An antibody Fv against an Asp23/Gls24 family protein

The surface covered by this Fv was largely helical: a hydrophobic patch of methionine and isoleucine side chains, with a glutamate and a lysine at its edge. It belonged to an Asp23/Gls24 family envelope stress response protein from Tissierellia.

Target: MNKNKFENGSIKISNDIFYMITAMATIEVEGVKSIVGVPSDAEKINAKNSKKGIEINFLESGIEISVKVSVEYGQKLEEIVKKIQENIKLKVEVMTSIKVLGVNICIESVEK

Starting design: VH: EVQLQQSGPELVKPGASVKVSCKASGYTFRSFDIYWVKQNHGESLEWIAYIEPYIGTTFYNQKFQGKATVTLDKSSSTAFMHLNSLTSEDSAVYYCARGFLFLDFWGQGTLVTVSA VL: QAVVTQESALTTSPGETVTLTCRSSTGAVIEINFPNWVQEKPDHLFSGLIGVLNDRAPGVPARFSGSLTGDKAVLTITGAQTEDEAIYFCALLVGYYYVFGGGTKLTVL

This is the structural model for those sequences.
């Protein structure tokens, strides 16, 4: 059932929605500074660089998501990672009805 | 049915504060963000802020930093927007809308009039 | 910063197809701008019409459709009806925040 959205050719440009939902759900978490490879200047974000730092594996039973992030100095890293994972899963599943099988978060840097 | 019910109109003096409420019903409150939008006299719309109800994170349009504060009460499925230090420029209709990448349902609006 | 531009007014007749356009000062409107179309009917009655992936909100008639054409977001009303007389706002996601257009007043005569 849920797989029909990304296996169905009628979902035009459908894969881009997963990347942008993931990006927004990540940035919403307090303490996240940026997604690695995505410009901080909103006017420089384009179709190509908006997907950087995010990998999505589309499987028969759902999707697996990996995100590389930079976080603010002084944050509790386990708590940030859990919040990112929970928010991504919630927003993707609500918006698309596609099951999220797992979310992997890589903290690439800690910035002031 | 999805419904966003806002508090009634406010008539206040310059320098006062106002708190607008937005009670959500008919859907799972934690699944969608709540956006606050100002409609100016010229009918233009400005995004003020949104609040993410699952994590509790708030985001503000920089123009409204220090003017608006958004909060929520999960137990009553109600979002709030507090406007401080009101001037005549704050006279507008204020809306809440639910969404995440799609602002599909809107409240009925709350008229705020700042008058000496 | 970013400015979203729409026609200020358009006039159509019942049964005709009308298109409303939405442009961004930051460049061509692309998929990651996730255009939103919102209808304002008299007495400040706002409702979402078209959102992410050009999906219609529940209860929105099939005559409303959204697309990306010629560097613009486009709302098409195929077979306009008198009840479609309203103001139509476009909102574009720039970075992680929505920017609203000035709205298009559609008159159906």
């Amino acid at each position: 059932m849920n797989k029909n959205k990304f296996e169905n050719g009628s979902i035009k440009i459908s894969n881009d929605i997963f990347y942008m939902i993931t990006a927004m759900a990540t940035i919403e978490v307090e303490g996240v500074k940026s997604i690695v490879g995505v410009p901080s200047d909103a006017e420089k974000i384009n179709a190509k660089n908006s997907k950087k730092g995010i990998e999505i594996n589309f499987l028969e039973s759902g999707i697996e998501i990996s995100v590389k992030v930079s976080v603010e100095y002084g944050q509790k890293l386990e708590e940030i990672v859990k919040k990112i994972q929970e928010n991504i899963k919630l927003k993707v599943e609500v918006m698309t009805s596609i099951k999220v099988l797992g979310v992997n978060i890589c903290i690439e840097s800690v910035e002031k | 049915e999805v419904q966003l019910q806002q508090s009634g109109p406010e008539l206040v003096k310059p320098g006062a504060s106002v708190k607008v409420s937005c009670k959500a019903s008919g859907y799972t409150f934690r699944s969608f963000d709540i956006y606050w939008v100002k409609q100016n006299h010229g009918e233009s719309l400005e995004w003020i802020a949104y609040i993410e109800p699952y994590i509790g994170t708030t985001f503000y349009n920089q123009k409204f930093q220090g003017k608006a504060t958004v909060t929520l009460d999960k137990s009553s499925s109600t979002a709030f927007m507090h406007l401080n230090s009101l001037t005549s420029e704050d006279s507008a209709v204020y809306y809440c809308a639910r969404g995440f990448l799609f602002l599909d349902f809107w409240g009925q609006g709350t008229l705020v009039t700042v008058s000496a | 910063q970013a400015v979203v531009t729409q026609e200020s007014a358009l006039t159509t007749s019942p049964g005709e197809t009308v298109t409303l356009t939405c442009r961004s000062s930051t460049g061509a409107v692309i998929e990651i701008n996730f255009p939103n179309w919102v209808q304002e009917k008299p007495d400040h009655l706002f409702s979402g019409l078209i959102g992410v992936l050009n999906d219609r909100a529940p209860g929105v008639p099939a005559r409303f459709s959204g697309s990306l054409t010629g560097d613009k977001a486009v709302l098409t009303i195929t077979g306009a009806q008198t009840e479609d007389e309203a103001i139509y706002f476009c909102a574009l996601l720039v970075g992680y925040y929505y920017v609203f257009g000035g709205g298009t007043k559609l008159t159906v005569l």

Binder residues are marked HC (heavy chain) or LC (light chain) and numbered sequentially along each chain; unmarked residues are the target's. At the start, HC Phe100 and HC Leu101 lay over Ile21 and Met24, while LC Phe34 covered Ile17 and Met20. HC Asp33 and HC Glu52 formed salt bridges with Lys91, but both also sat near the negative charge of Glu28. Every structure and outcome here reflects a computed view of the interface rather than an experiment.

1. HC p.Ile55Thr came out far behind the starting design in the prediction. The CDR-H2 isoleucine had rested against Val29 and Asn87. The smaller, polar threonine may have cost packing in this setting, but the variant could not be placed reliably on the target.

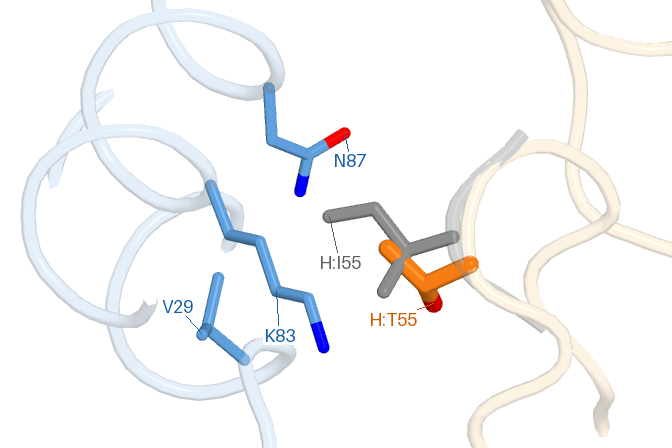
HC p.Ile55Thr overlaid on the baseline pose, with the old side chain gray, the new one orange, and target Val29, Lys83 and Asn87 blue. Dashes in these pictures mark polar contacts in a single prediction; the discussion ignores those that don't recur across predictions.

2. HC p.Arg30His with LC p.Gly95Tyr was predicted to be very damaging. HC Arg30 had only grazed Leu90, and LC Gly95 had brushed Met20, Ala42 and Ile45. A tyrosine ring may have crowded CDR-L3, but no dependable complex emerged, and neither substitution was tested alone.

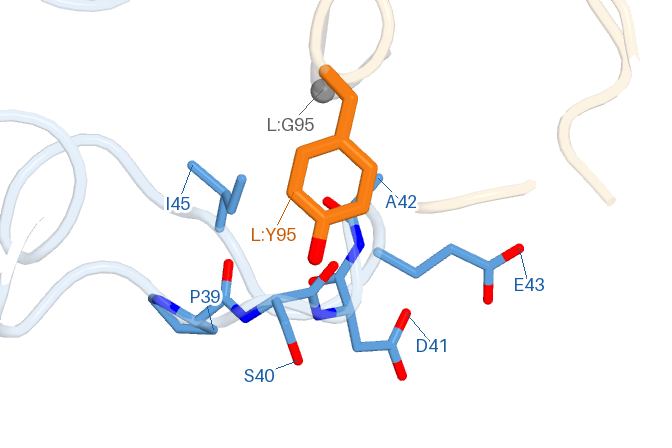
LC p.Gly95Tyr overlaid on the baseline pose near target Ala42, Glu43 and Ile45.

3. HC p.Tyr35Leu, HC p.Thr57Glu and HC p.Leu101Phe together were predicted to weaken binding greatly, leaving the placement uncertain. HC Thr57 had hydrogen-bonded to the Glu28 backbone and HC Leu101 had covered Ile21 and Met24, whereas HC Tyr35 had no consistent contact. Another acid near Glu28 was one plausible cause.

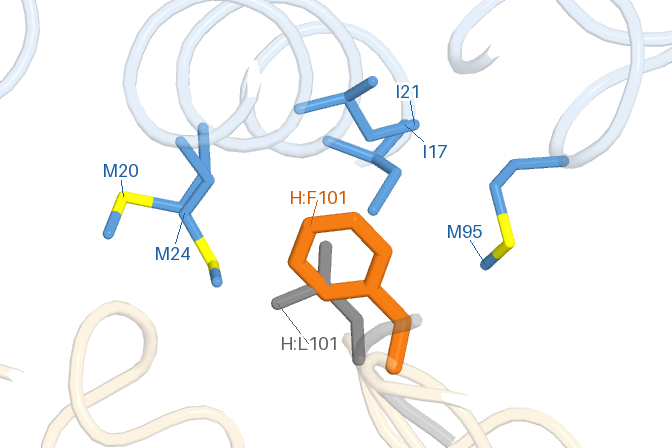
HC p.Leu101Phe overlaid on the baseline pose near target Ile21, Met24 and Met95.

4. LC p.Tyr97Ser fell far behind in the prediction and gave no reliable binding mode. This CDR-L3 tyrosine had made no lasting contact with the target, so the contacts did not explain the loss.

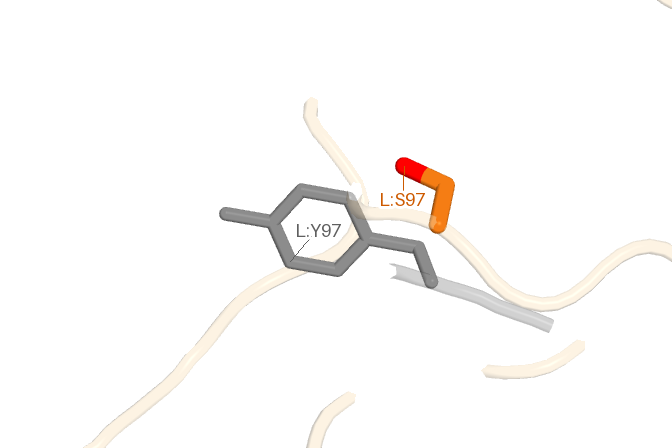
LC p.Tyr97Ser overlaid on the baseline pose, with no target residue near enough to draw.

5. Pairing LC p.Ile32Leu with LC p.Tyr98Trp was predicted to be strongly damaging. LC Ile32 had leaned on Asn46 in a target loop, while LC Tyr98 had no regular partner. Without a trustworthy complex, the effects of the altered branching and the larger ring could not be separated.

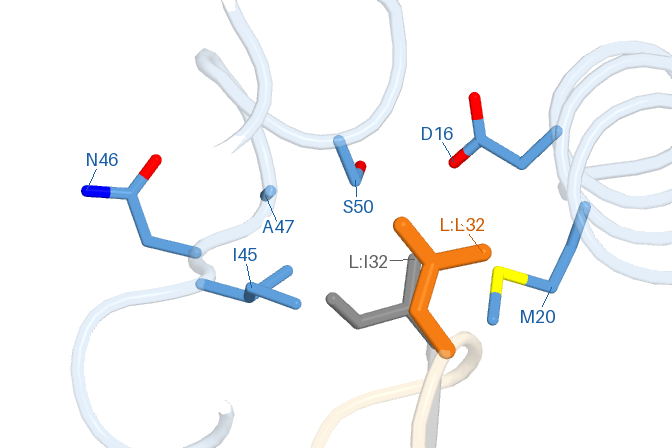
LC p.Ile32Leu overlaid on the baseline pose near target Asp16, Met20, Asn46 and Ala47.

6. HC p.Leu101Thr was predicted to weaken binding sharply. The variant found no convincing position, and the likely reason was that a short, polar side chain in CDR-H3 covered Ile21 and Met24 less well than leucine had.

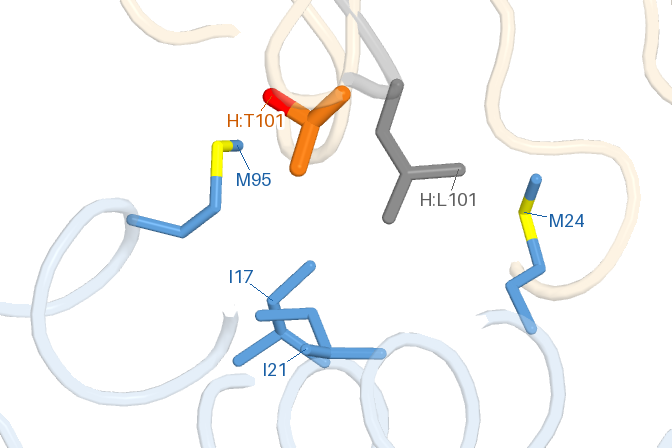
HC p.Leu101Thr overlaid on the baseline pose near target Ile17, Ile21, Met24 and Met95.

7. HC p.Ser31Gln with HC p.Thr57Tyr came out far behind in the prediction, so the starting design remained the baseline. Both put larger side chains where small ones had met the target, at Val94 and Glu28 respectively. Crowding was possible, but the modelled complex was too uncertain to show it.

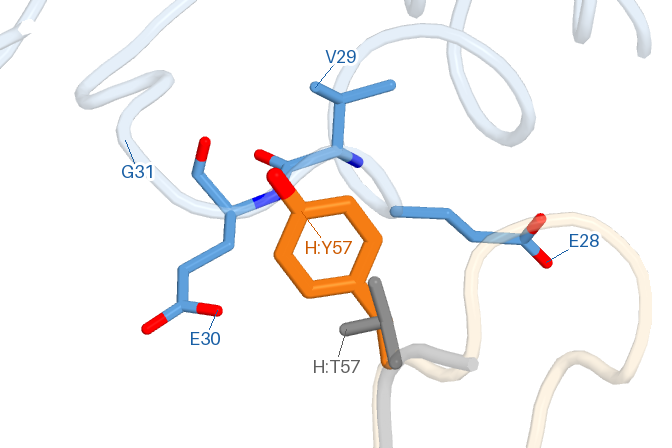
HC p.Thr57Tyr overlaid on the baseline pose near target Glu28, Val29 and Glu30.

8. HC p.Ser31Asp, HC p.Glu52Ala and LC p.Ile32Leu were together predicted to strengthen binding greatly, and became the baseline. As the Fv shifted, HC Asp31 met Leu90 instead of Val94, and LC Leu32 exchanged Asn46 for Asp16, Ile17, Met20 and Ala47. HC Ala52 gave up the Lys91 salt bridge but removed a negative charge beside Glu28, which gained a hydrogen bond from HC Tyr50. Relieved repulsion and broader light-chain packing may have outweighed some lost hydrophobic contacts elsewhere. No substitution could be credited alone, and the same leucine had belonged to a losing pair in trial 5.

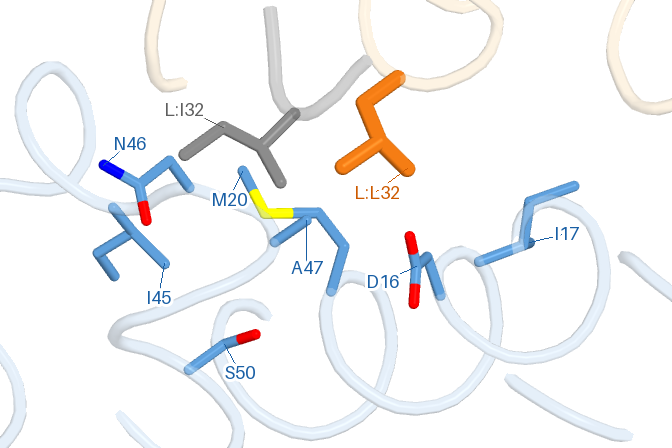
LC p.Ile32Leu among target Asp16, Ile17, Met20, Asn46 and Ala47.

9. HC p.Ile55Thr with LC p.Tyr97Ser came out ahead in the prediction, and both were carried forward. HC Thr55 let go of Val29, stayed against Asn87 and Glu28, and added a hydrogen bond to the latter. LC Ser97 lost only a glancing contact with Glu43. Each had fared badly alone in the starting design, so context mattered; perhaps the shifted pose now let the threonine hydroxyl reach Glu28.

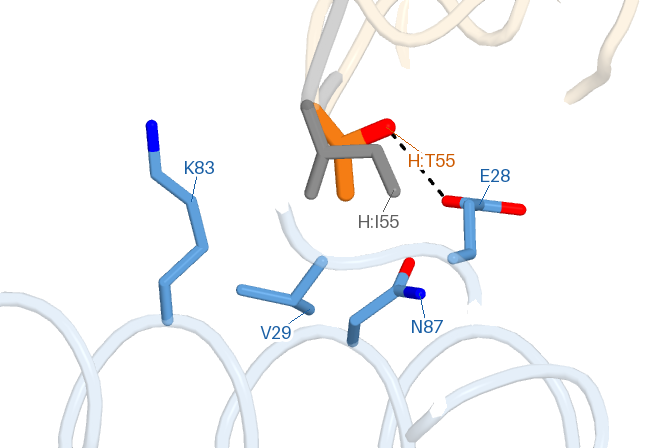
HC p.Ile55Thr beside target Glu28, Val29, Lys83 and Asn87.

10. LC p.Tyr96Lys was predicted to be severely damaging. The tyrosine had hydrogen-bonded to the Met24 backbone and lain against Met24, Ile27 and Ala42, whereas lysine merely skimmed Ala42 and Glu43. The Fv moved, and HC Tyr50 lost its bond to Glu28. A flexible, charged chain apparently could not replace a ring on this nonpolar surface.

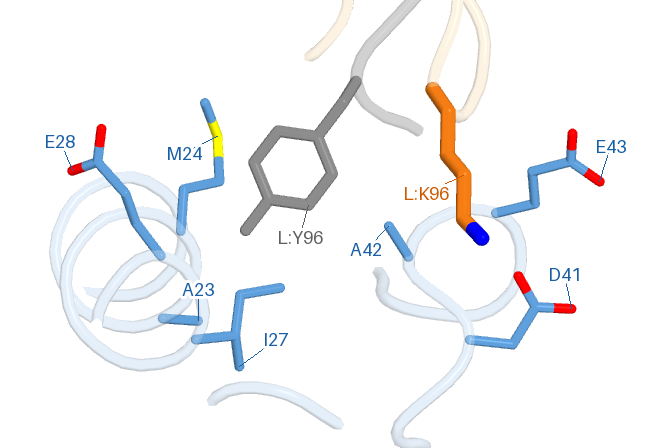
LC p.Tyr96Lys with target Met24, Ile27, Ala42 and Glu43.

11. HC p.Ala52Lys finished far behind the baseline in the prediction. Alanine had sat just within reach of Glu28 and Lys91. Rather than pairing with Glu28, the lysine contacted Val94 and hydrogen-bonded to its backbone in a different binding mode. The original site may have been too tight, or too close to the positive Lys91.

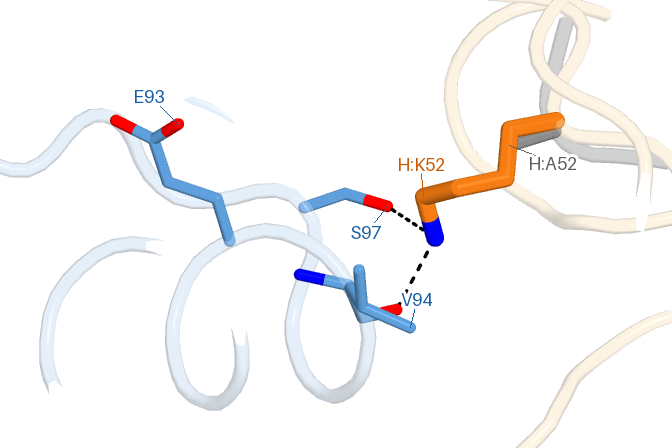
HC p.Ala52Lys near target Glu93, Val94 and Ser97, with the earlier binder overlaid on the new pose.

12. HC p.Asp31Ile was predicted to weaken binding markedly. The CDR-H1 aspartate had rested on Leu90, a seemingly suitable neighbour for isoleucine, yet the variant had no reliable placement. The contacts offered no explanation.

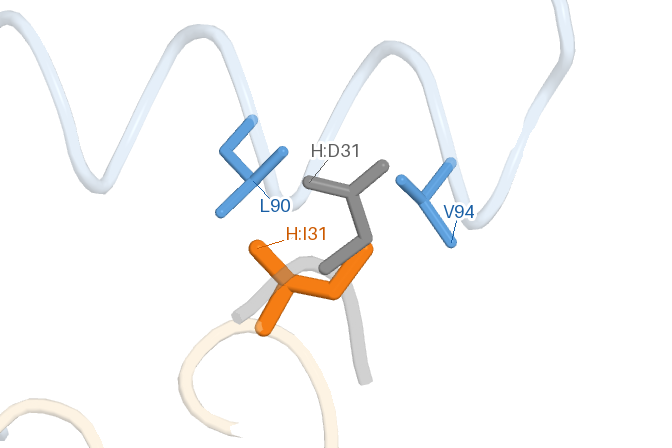
HC p.Asp31Ile beside target Leu90 and Val94.

13. LC p.Leu53Tyr with LC p.Tyr96Trp was predicted to be tolerated, about level with the baseline, and was not kept. LC Tyr53 held Ile17 but lost Ile13. LC Trp96 lost the hydrogen bond to the Met24 backbone, yet still covered Met24, Ile27 and Ala42 and also reached Glu28. Taken with trial 10, this suggested that the ring mattered more than the hydroxyl.

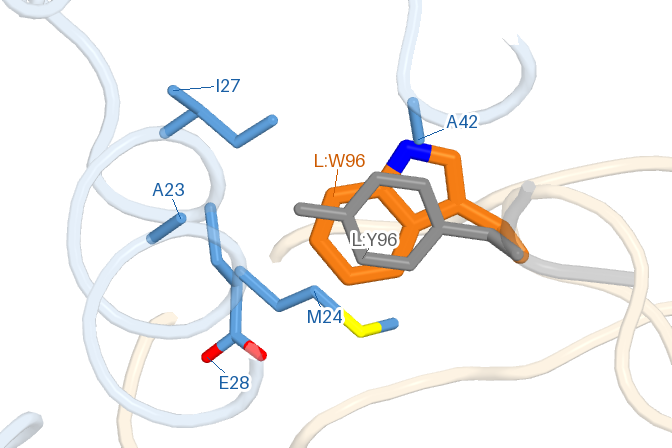
LC p.Tyr96Trp with target Met24, Ile27, Glu28 and Ala42.

14. HC p.Thr57Lys was predicted to be advantageous and joined the baseline. Lysine stayed against Glu28, though without threonine's hydrogen bond to its backbone. Elsewhere, HC Tyr54 gained a backbone hydrogen bond with Lys83 and HC Leu101 reached Met95, while HC Phe59 left Glu28 and HC Phe100 left Lys91. A positive charge plausibly suited this acidic edge, although no salt bridge appeared.

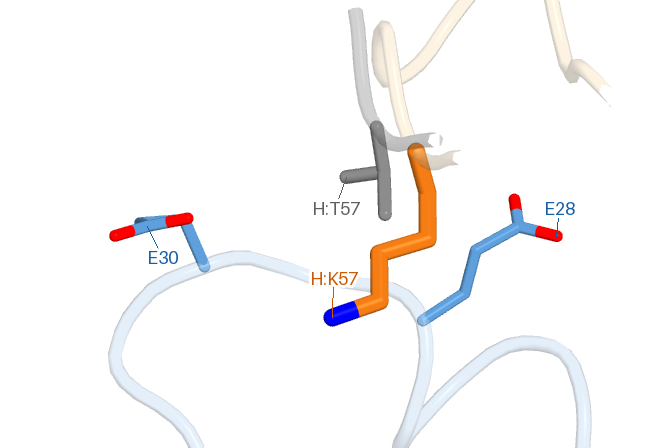
HC p.Thr57Lys beside target Glu28 and Glu30.

15. The combination of HC p.Phe32Met, HC p.Leu101Asp and LC p.Ser97Thr came out far behind in the prediction. HC Met32 largely withdrew from Val94, and HC Asp101 kept Met95 but lost Ile21. LC Thr97 lacked the hydrogen bond to Glu43 that serine had by then acquired. A carboxylate on the hydrophobic patch was a natural suspect, though its effect was not isolated.

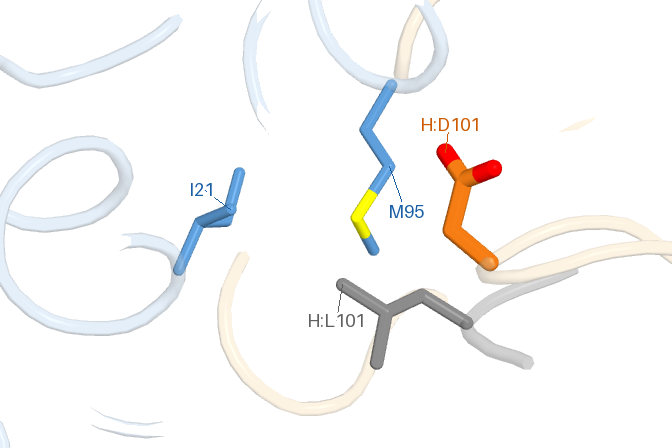
HC p.Leu101Asp beside target Ile21 and Met95.

16. HC p.Phe100Leu was predicted to weaken binding greatly. Phenylalanine had spanned Met24 and Met95; leucine kept Met95 but traded Met24 for Lys91 and Val94. HC Leu101 also lost Ile21, and HC Tyr50 its bond to Glu28. The ring's size and shape, beyond its hydrophobicity, seemed to matter.

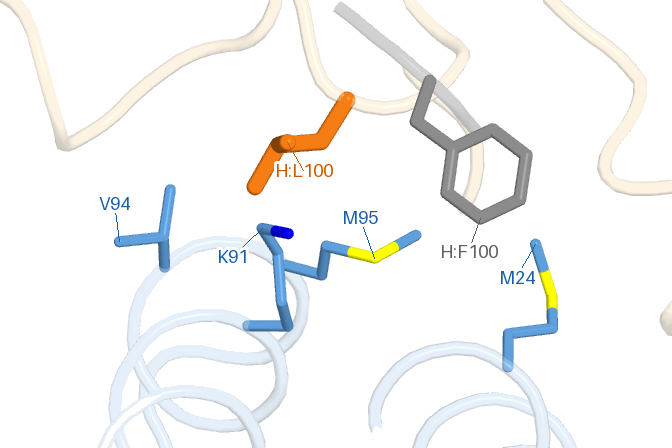
HC p.Phe100Leu among target Met24, Lys91, Val94 and Met95.

17. HC p.Asp33His with LC p.Leu32Val was predicted to be highly damaging. LC Val32 kept leucine's partners. HC His33 replaced the repulsion with Glu28 by a hydrogen bond but sacrificed the Lys91 salt bridge, and HC Tyr50 lost its own bond to Glu28. That pointed toward the histidine, without excluding a cost from the shorter valine.

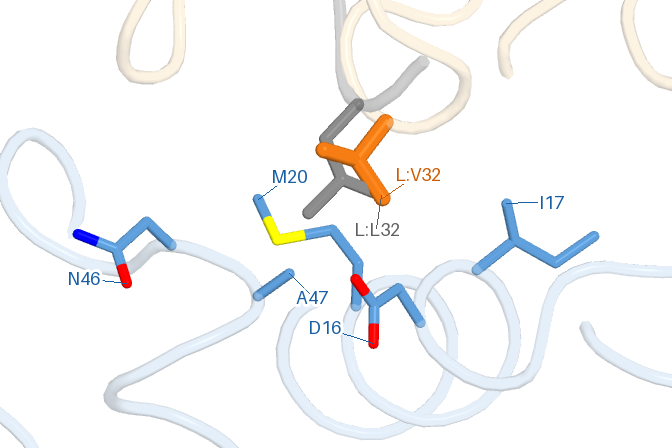
LC p.Leu32Val among target Asp16, Ile17, Met20 and Ala47.

The best design was that of trial 14, which came out far ahead of the start in the prediction and had a confidently modelled interface. It carried HC p.Ser31Asp, HC p.Glu52Ala, HC p.Ile55Thr, HC p.Thr57Lys, LC p.Ile32Leu and LC p.Tyr97Ser.

Final design: VH: EVQLQQSGPELVKPGASVKVSCKASGYTFRDFDIYWVKQNHGESLEWIAYIAPYTGKTFYNQKFQGKATVTLDKSSSTAFMHLNSLTSEDSAVYYCARGFLFLDFWGQGTLVTVSA VL: QAVVTQESALTTSPGETVTLTCRSSTGAVIELNFPNWVQEKPDHLFSGLIGVLNDRAPGVPARFSGSLTGDKAVLTITGAQTEDEAIYFCALLVGYSYVFGGGTKLTVL

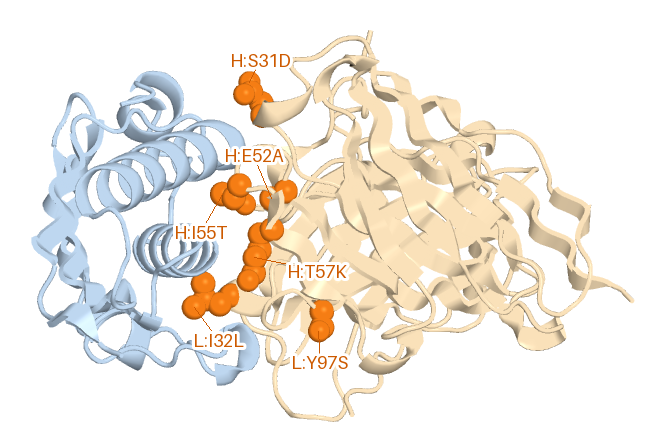
The whole final complex, with the target pale blue, the binder pale orange and the side chains that differ from the start as orange spheres.

Against this target, the predictions favored nonpolar cover across Ile17, Met20, Ile21, Met24 and Met95. That meant aromatic rings at HC 100 and LC 96 and leucine at HC 101, supported by LC Leu32 and LC Phe34. Around Glu28 they favored hydrogen-bond donors, HC Tyr50 and HC Thr55, with a small neutral residue at HC 52 and lysine at HC 57. The best design also kept HC Asp33 paired with Lys91, and HC Tyr54 along the helix from Lys83 to Leu90.

The predictions argued against polar or charged side chains at HC 101, a smaller residue at HC 100, isoleucine at HC 31, and lysine at HC 52 or LC 96. Some preferences depended on the surrounding design: HC Thr55 and LC Ser97, each damaging alone at the start, were favored together once the interface had changed.